# Varying a helical minibinder against ribosomal protein bL21

The target is large ribosomal subunit protein bL21 from Rhizobium etli: MFAVIKTGGKQYRVAANDVLTIEKLEASAGDSIEFTEVLVIGEGADAAIGAPFVAGASVKAEVVDQTRGKKVIAFKKRRRQNSKRSRGHRQHHTVVRITDIVAAK

The starting minibinder has 85 residues: GLAAVLYYKRELDDLIDDILNNQELYSPSLILFVNKIRRISNMLVSRIRSEKEAEETEEALIAAINVIRMFKAEDLARRAAAHHQ

The predicted pose of the binder on its target:
């Protein structure tokens, strides 16, 4: 079973026990969280697609860590330029582990 | 916006047409899936009345494209593996 969720303005394809790094959420390590903006959910080609979200579907996760991804943009190229721009925008991420994918009723 | 919706709708329809024009390469369930997605995507686009609905529709179209591409690749990989058996 897989799902596509929307969080932090981005889409993530997930399955149970996946660990992924997503846009920052307001939660602490060890917290249980639930994603309700589910765009796709199901098994293979029998998956349901939301219009725009699949009503009644959800994805449960546990917060593993809160991290800073400061190496992402400022480290690439033009460090002088990127350092100035990056100071106004923090690269904060949340690491979660997917615990359950709950299908629509 | 609406311009992005129309862009992704065209991309989606082209992807679906490619699959339907080459059905022998793909599982029957994928064929049923893409036909369902075309019907749903037509409905989503036709009912847009606001910028919020346009943004939500855009996200749904992107998700559909990515999932269809994933299933397409899985079917093709299965064929390639069977050929090497």

The target site has two parts. Its strands present hydrophobic Phe2, Leu39 and Val40 alongside polar Lys6, Gln11 and Arg13, while a loop from Gly44 to Phe53 offers nonpolar side chains, exposed backbone and acidic Asp46. The binder's helix 2 lies along the loop, and helix 3 reaches both loop and strands.

All structures and changes in binding here come from prediction, not measurement. Each variant is compared with the reference, the best design so far.

## F33W and V67I

Problem: What happens when a hydrophobic side chain on each of these helices grows?

Solution: Predicted affinity falls sharply. Binder Phe33 originally rests on target Ala45, Ala47 and Ile49, and binder Val67 on target Phe2 and Val40. Crowding is plausible, but the variant cannot be placed reliably, and neither mutation can be singled out.

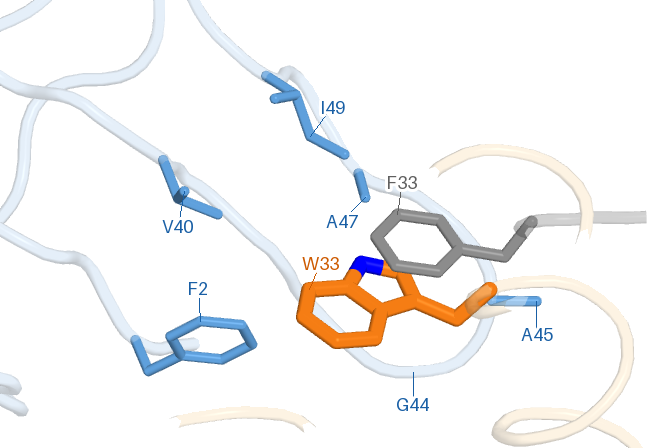
F33W is shown with target Ala45, Ala47 and Ile49, with the old side chain gray, the new one orange and target residues blue. The close-ups each come from a single predicted structure, whose polar contacts are dashed; the description keeps to bonds found in a majority of the models.

## R47A and M70S

Problem: How does shortening two long side chains, one per helix, affect the design?

Solution: The variant scores below the reference, and its placement is uncertain. Binder Arg47 only grazes target Ala51, whereas binder Met70 lies against target Phe2 and Arg13. A small, polar serine probably cannot cover that surface.

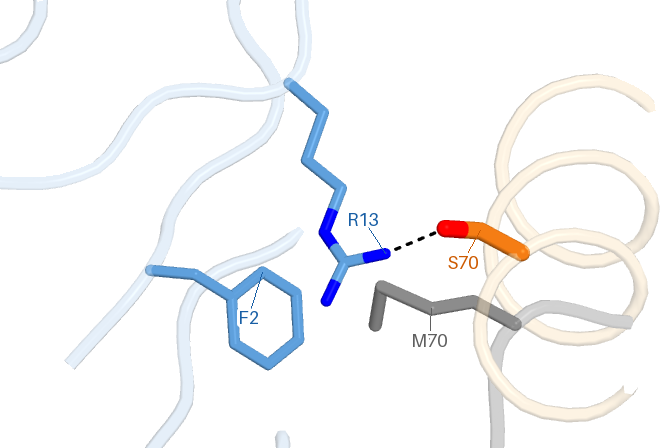
M70S is shown with target Phe2 and Arg13.

## L32R and E59D

Problem: What follows from a positive charge on helix 2 and a shorter acid on helix 3?

Solution: Predicted affinity rises sharply, making this the reference. Binder Leu32 has no stable partner, but its replacement arginine forms a salt bridge with target Asp46. Binder Asp59 trades glutamate's side-chain hydrogen bond to target Gln11 for a salt bridge with target Lys6, keeping the backbone bond. Either charge pair could contribute.

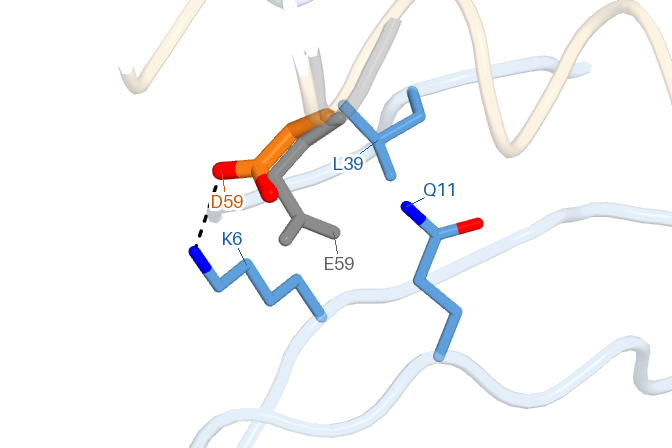
E59D is shown with target Lys6, Gln11 and Leu39.

## I37A

Problem: What does trimming an isoleucine on helix 2 to alanine do?

Solution: The variant comes out far ahead in the prediction and becomes the reference. Binder Ile37 presses on target Ile49, which alanine hardly reaches. Yet binder Ser29, Lys36 and Ile40 gain contacts with target Ala45, Ile49 and Ala51, respectively. Removing bulk apparently lets the helix settle against the loop.

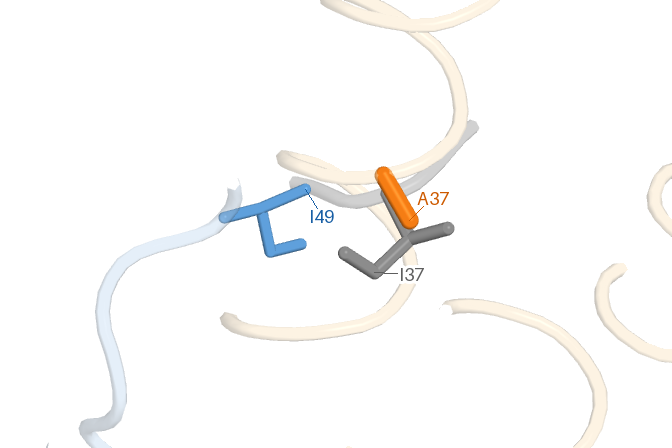
I37A is shown with target Ile49.

## R32D and V67A

Problem: What if position 32 reverses charge while position 67 shrinks?

Solution: Predicted affinity falls. Binder Asp32 cannot keep arginine's salt bridge to the negatively charged target Asp46, and binder Ala67 loses valine's hold on target Phe2 and Val40. Either loss may matter.

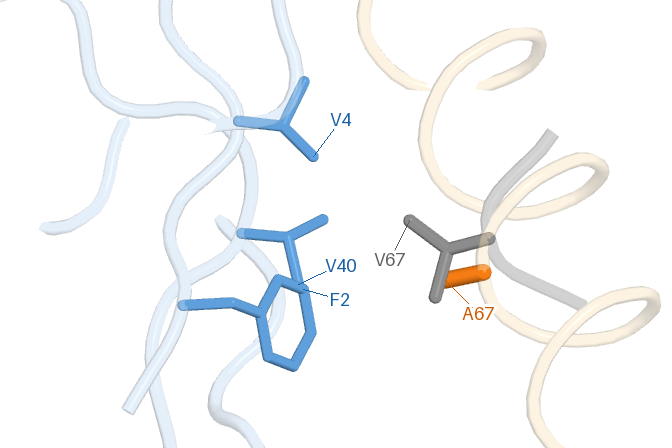
V67A is shown with target Phe2, Val4 and Val40.

## F33M and K36R

Problem: How does helix 2 fare with methionine for phenylalanine and arginine for lysine?

Solution: This variant scores above the reference and replaces it. Of phenylalanine's contacts, binder Met33 keeps only target Ala45. Binder Arg36 retains lysine's hydrogen bond to the target backbone at Ala47 and adds one at Ala45. Arginine's broad tip suits exposed carbonyls, though its contribution is not isolated.

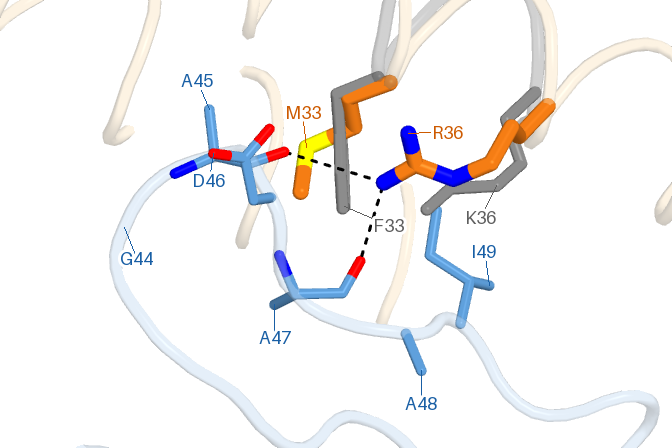
F33M and K36R are shown with the target loop from Gly44 to Ile49.

## D59H

Problem: What does histidine do in place of the helix 3 aspartate?

Solution: Predicted affinity holds steady, and the reference stays. Binder His59 loses the salt bridge but still touches target Lys6 and Leu39, adding contact with target Lys10 and a hydrogen bond to target Gln11. Either these compensate or the bridge matters little.

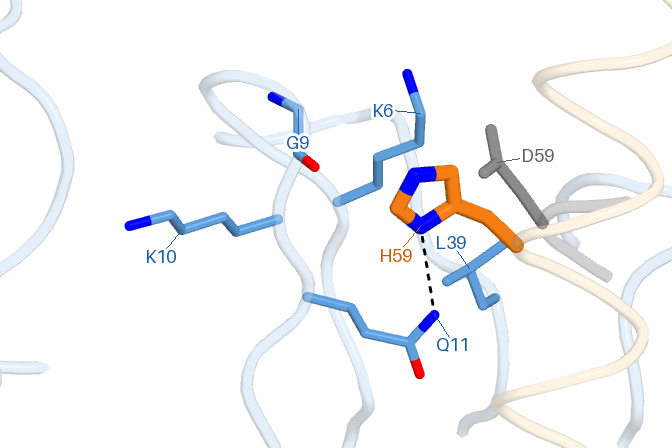
D59H is shown with target Lys6, Lys10, Gln11 and Leu39.

## D59G

Problem: What if that side chain is removed altogether?

Solution: The variant scores about level with the reference and is not kept. Binder Gly59 retains the backbone hydrogen bond to target Gln11 while losing target Lys6 and Leu39. This suggests that aspartate's side chain adds little overall.

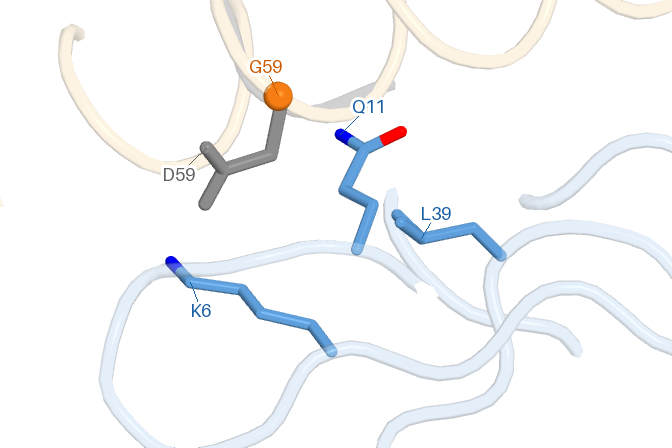
D59G is shown with target Lys6, Gln11 and Leu39.

## M33L and D59F

Problem: How do a branched side chain at 33 and an aromatic ring at 59 compare?

Solution: The prediction is roughly a tie, so the reference stands. Binder Leu33 reaches beyond target Ala45 to Ala47 and Ile49, and binder Phe59 spreads onto target Gly9, Lys10 and Gln11. The extra packing brings no net gain, perhaps because binder Arg36 loses its bond to target Ala45.

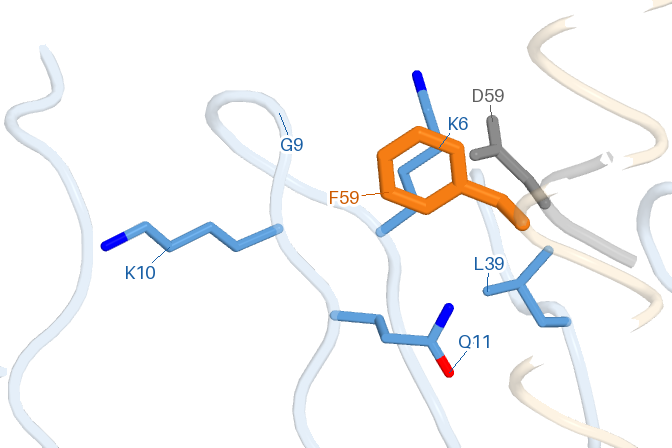
D59F is shown with target Lys6, Gly9, Lys10, Gln11 and Leu39.

## D59N and F71R

Problem: What happens when helix 3 takes a neutral amide at 59 and a positive charge at 71?

Solution: Predicted affinity falls steeply, leaving no dependable model of the complex. Binder Phe71 normally sits against target Phe2, Gly44 and Ala45, a patch ill suited to charge. Since position 59 tolerates varied residues, F71R is the likelier cause.

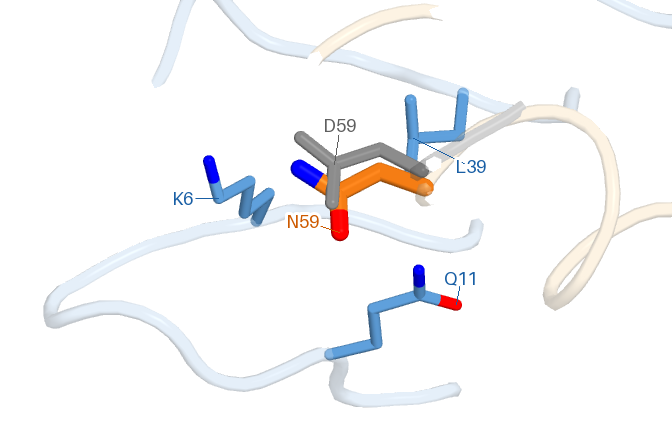
D59N is shown with target Lys6, Gln11 and Leu39.

## A63L and F71L

Problem: What comes of placing leucine at two helix 3 positions?

Solution: The variant comes out far behind in the prediction, with no trustworthy arrangement. Binder Ala63 meets target Leu39, where leucine may be too large. At binder position 71, leucine may poorly replace a flat ring against target Phe2.

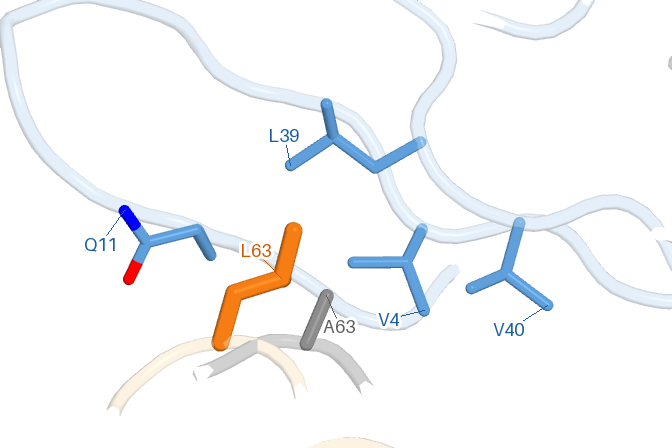
A63L is shown with target Val4, Gln11, Leu39 and Val40.

## M33R and N35R

Problem: What do two more arginines on helix 2 do?

Solution: The design scores far below the reference. Binder Arg33 swaps packing on target Ala45 for a hydrogen bond to its backbone and touches target Ala47, while binder position 35 still lacks a partner. Binder Arg36, Ile40 and Phe71 all lose loop contacts, suggesting a disturbed fit.

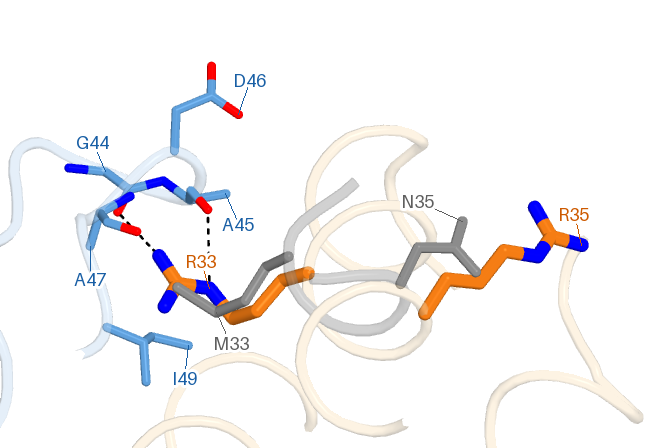
M33R and N35R are shown with target Ala45, Asp46, Ala47 and Ile49.

## L44Y and A63S

Problem: How does the design respond to hydroxyl-bearing residues on both helices?

Solution: Predicted affinity falls a long way, and the binder's position becomes unclear. In the reference, binder Leu44 rests on target Ala51 and Pro52, and binder Ala63 on target Leu39. Tyrosine's bulk or serine's polarity could upset these nonpolar contacts.

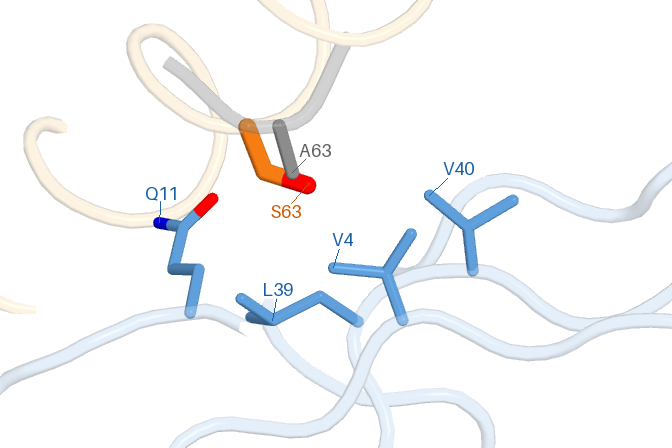
A63S is shown with target Val4, Gln11, Leu39 and Val40.

## I62L

Problem: Does moving a side-chain branch on helix 3 matter?

Solution: Predicted affinity is essentially unchanged, and the reference remains. Binder Leu62 leans on target Gln11, which isoleucine only brushes. Nonpolar contact with this polar residue seems worth little.

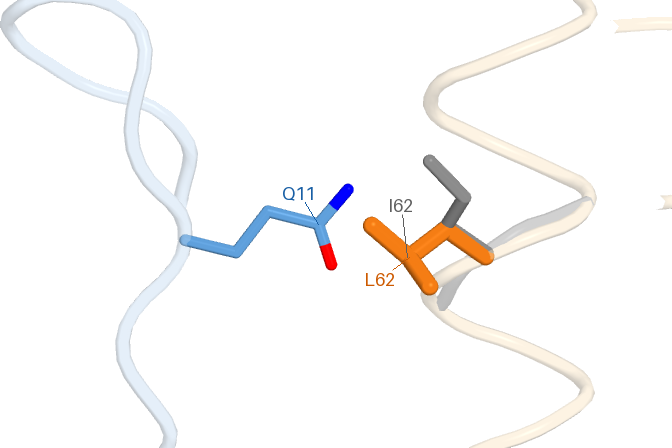
I62L is shown with target Gln11.

## S29T and A37I

Problem: What if two small helix 2 residues become branched?

Solution: The variant comes out behind in the prediction. Binder Ile37 again presses on target Ile49, and binder position 29 shifts from target Ala45 to Asp46. Binder Arg32 loses its salt bridge, and binder Arg36 its bond to target Ala45. This fits the idea that bulk at 37 displaces the loop, though threonine may contribute.

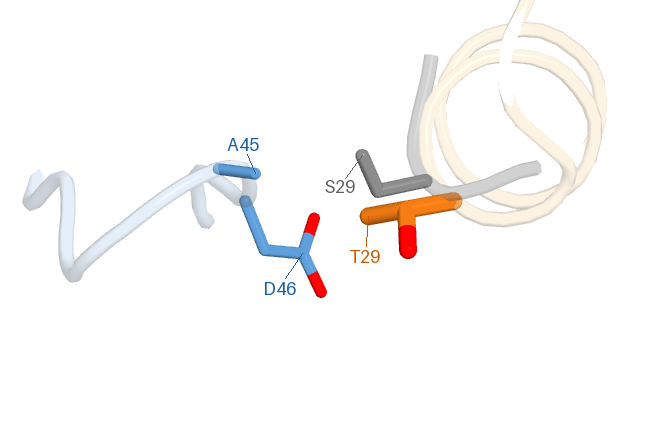
S29T is shown with target Ala45 and Asp46.

## M33I and M70D

Problem: What results when two methionines become isoleucine and aspartate?

Solution: The variant scores about even, leaving the reference in place. Binder Asp70 replaces packing on target Arg13 with a salt bridge. Binder Ile33 moves from target Ala45 to Asp46 and Ala47, and binder Arg36 takes over the Asp46 bridge from binder Arg32. These exchanges may cancel out.

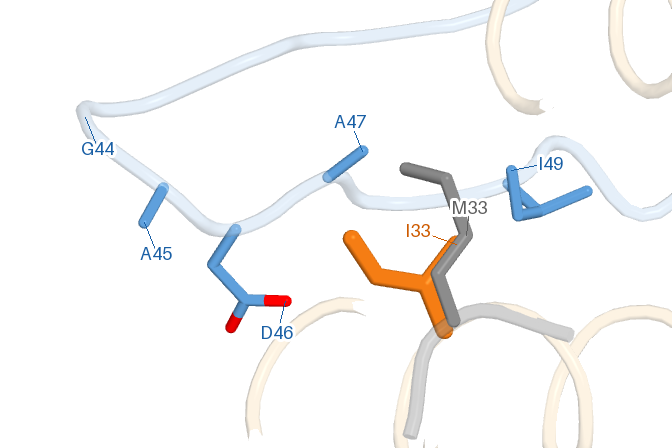
M33I is shown with target Ala45, Asp46 and Ala47.

## A37N and A60F

Problem: How do an amide and an aromatic ring fare in place of two alanines?

Solution: Predicted affinity falls heavily. Binder Asn37, like alanine, only skims target Ile49. Binder Ala60 sits on target Pro52, but phenylalanine there meets Ile49 instead. Binder Ser29, Arg36 and Ile40 lose loop contacts, so the ring may act as a wedge, although asparagine could share the blame.

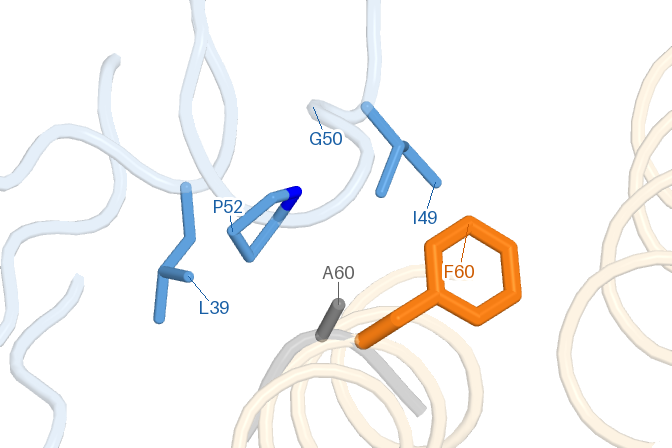
A60F is shown with target Leu39, Ile49, Gly50 and Pro52.

## L32R, F33M, K36R, I37A and E59D together

The best design carries these five mutations and comes out far ahead of the start in the prediction, with a confidently modelled interface.

Its sequence is: GLAAVLYYKRELDDLIDDILNNQELYSPSLIRMVNRARRISNMLVSRIRSEKEAEETEDALIAAINVIRMFKAEDLARRAAAHHQ

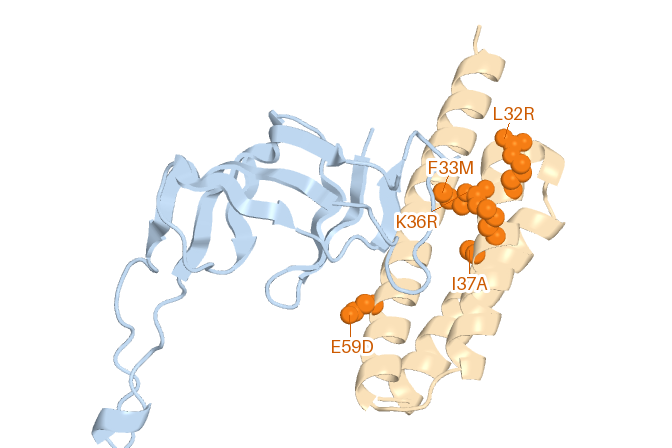
The final complex shows the target in pale blue and the binder in pale orange, with side chains that differ from the start as orange spheres.

## What this target wants

On binder helix 2, the predictions favor a close fit to the target loop. The clearest evidence is for small alanine at 37, the only gain traced to one mutation. Paired mutations support arginine at 32 for target Asp46, arginine at 36 for the loop backbone, and an aliphatic residue at 33. Binder Ile40 and Leu44 cover the loop's nonpolar stretch.

On binder helix 3, they favor alanines at 60 and 63 against target Pro52 and Leu39, with valine at 67 and phenylalanine at 71 around target Phe2. Binder position 59 is permissive, 62 accepts isoleucine or leucine, and 70 can meet target Arg13 through packing or charge.

With the caution that these changes come in pairs, the predictions argue against enlarging binder positions 37, 44, 60 or 63, shrinking 67, replacing the ring at 71, making 32 acidic, or putting tryptophan or arginine at 33.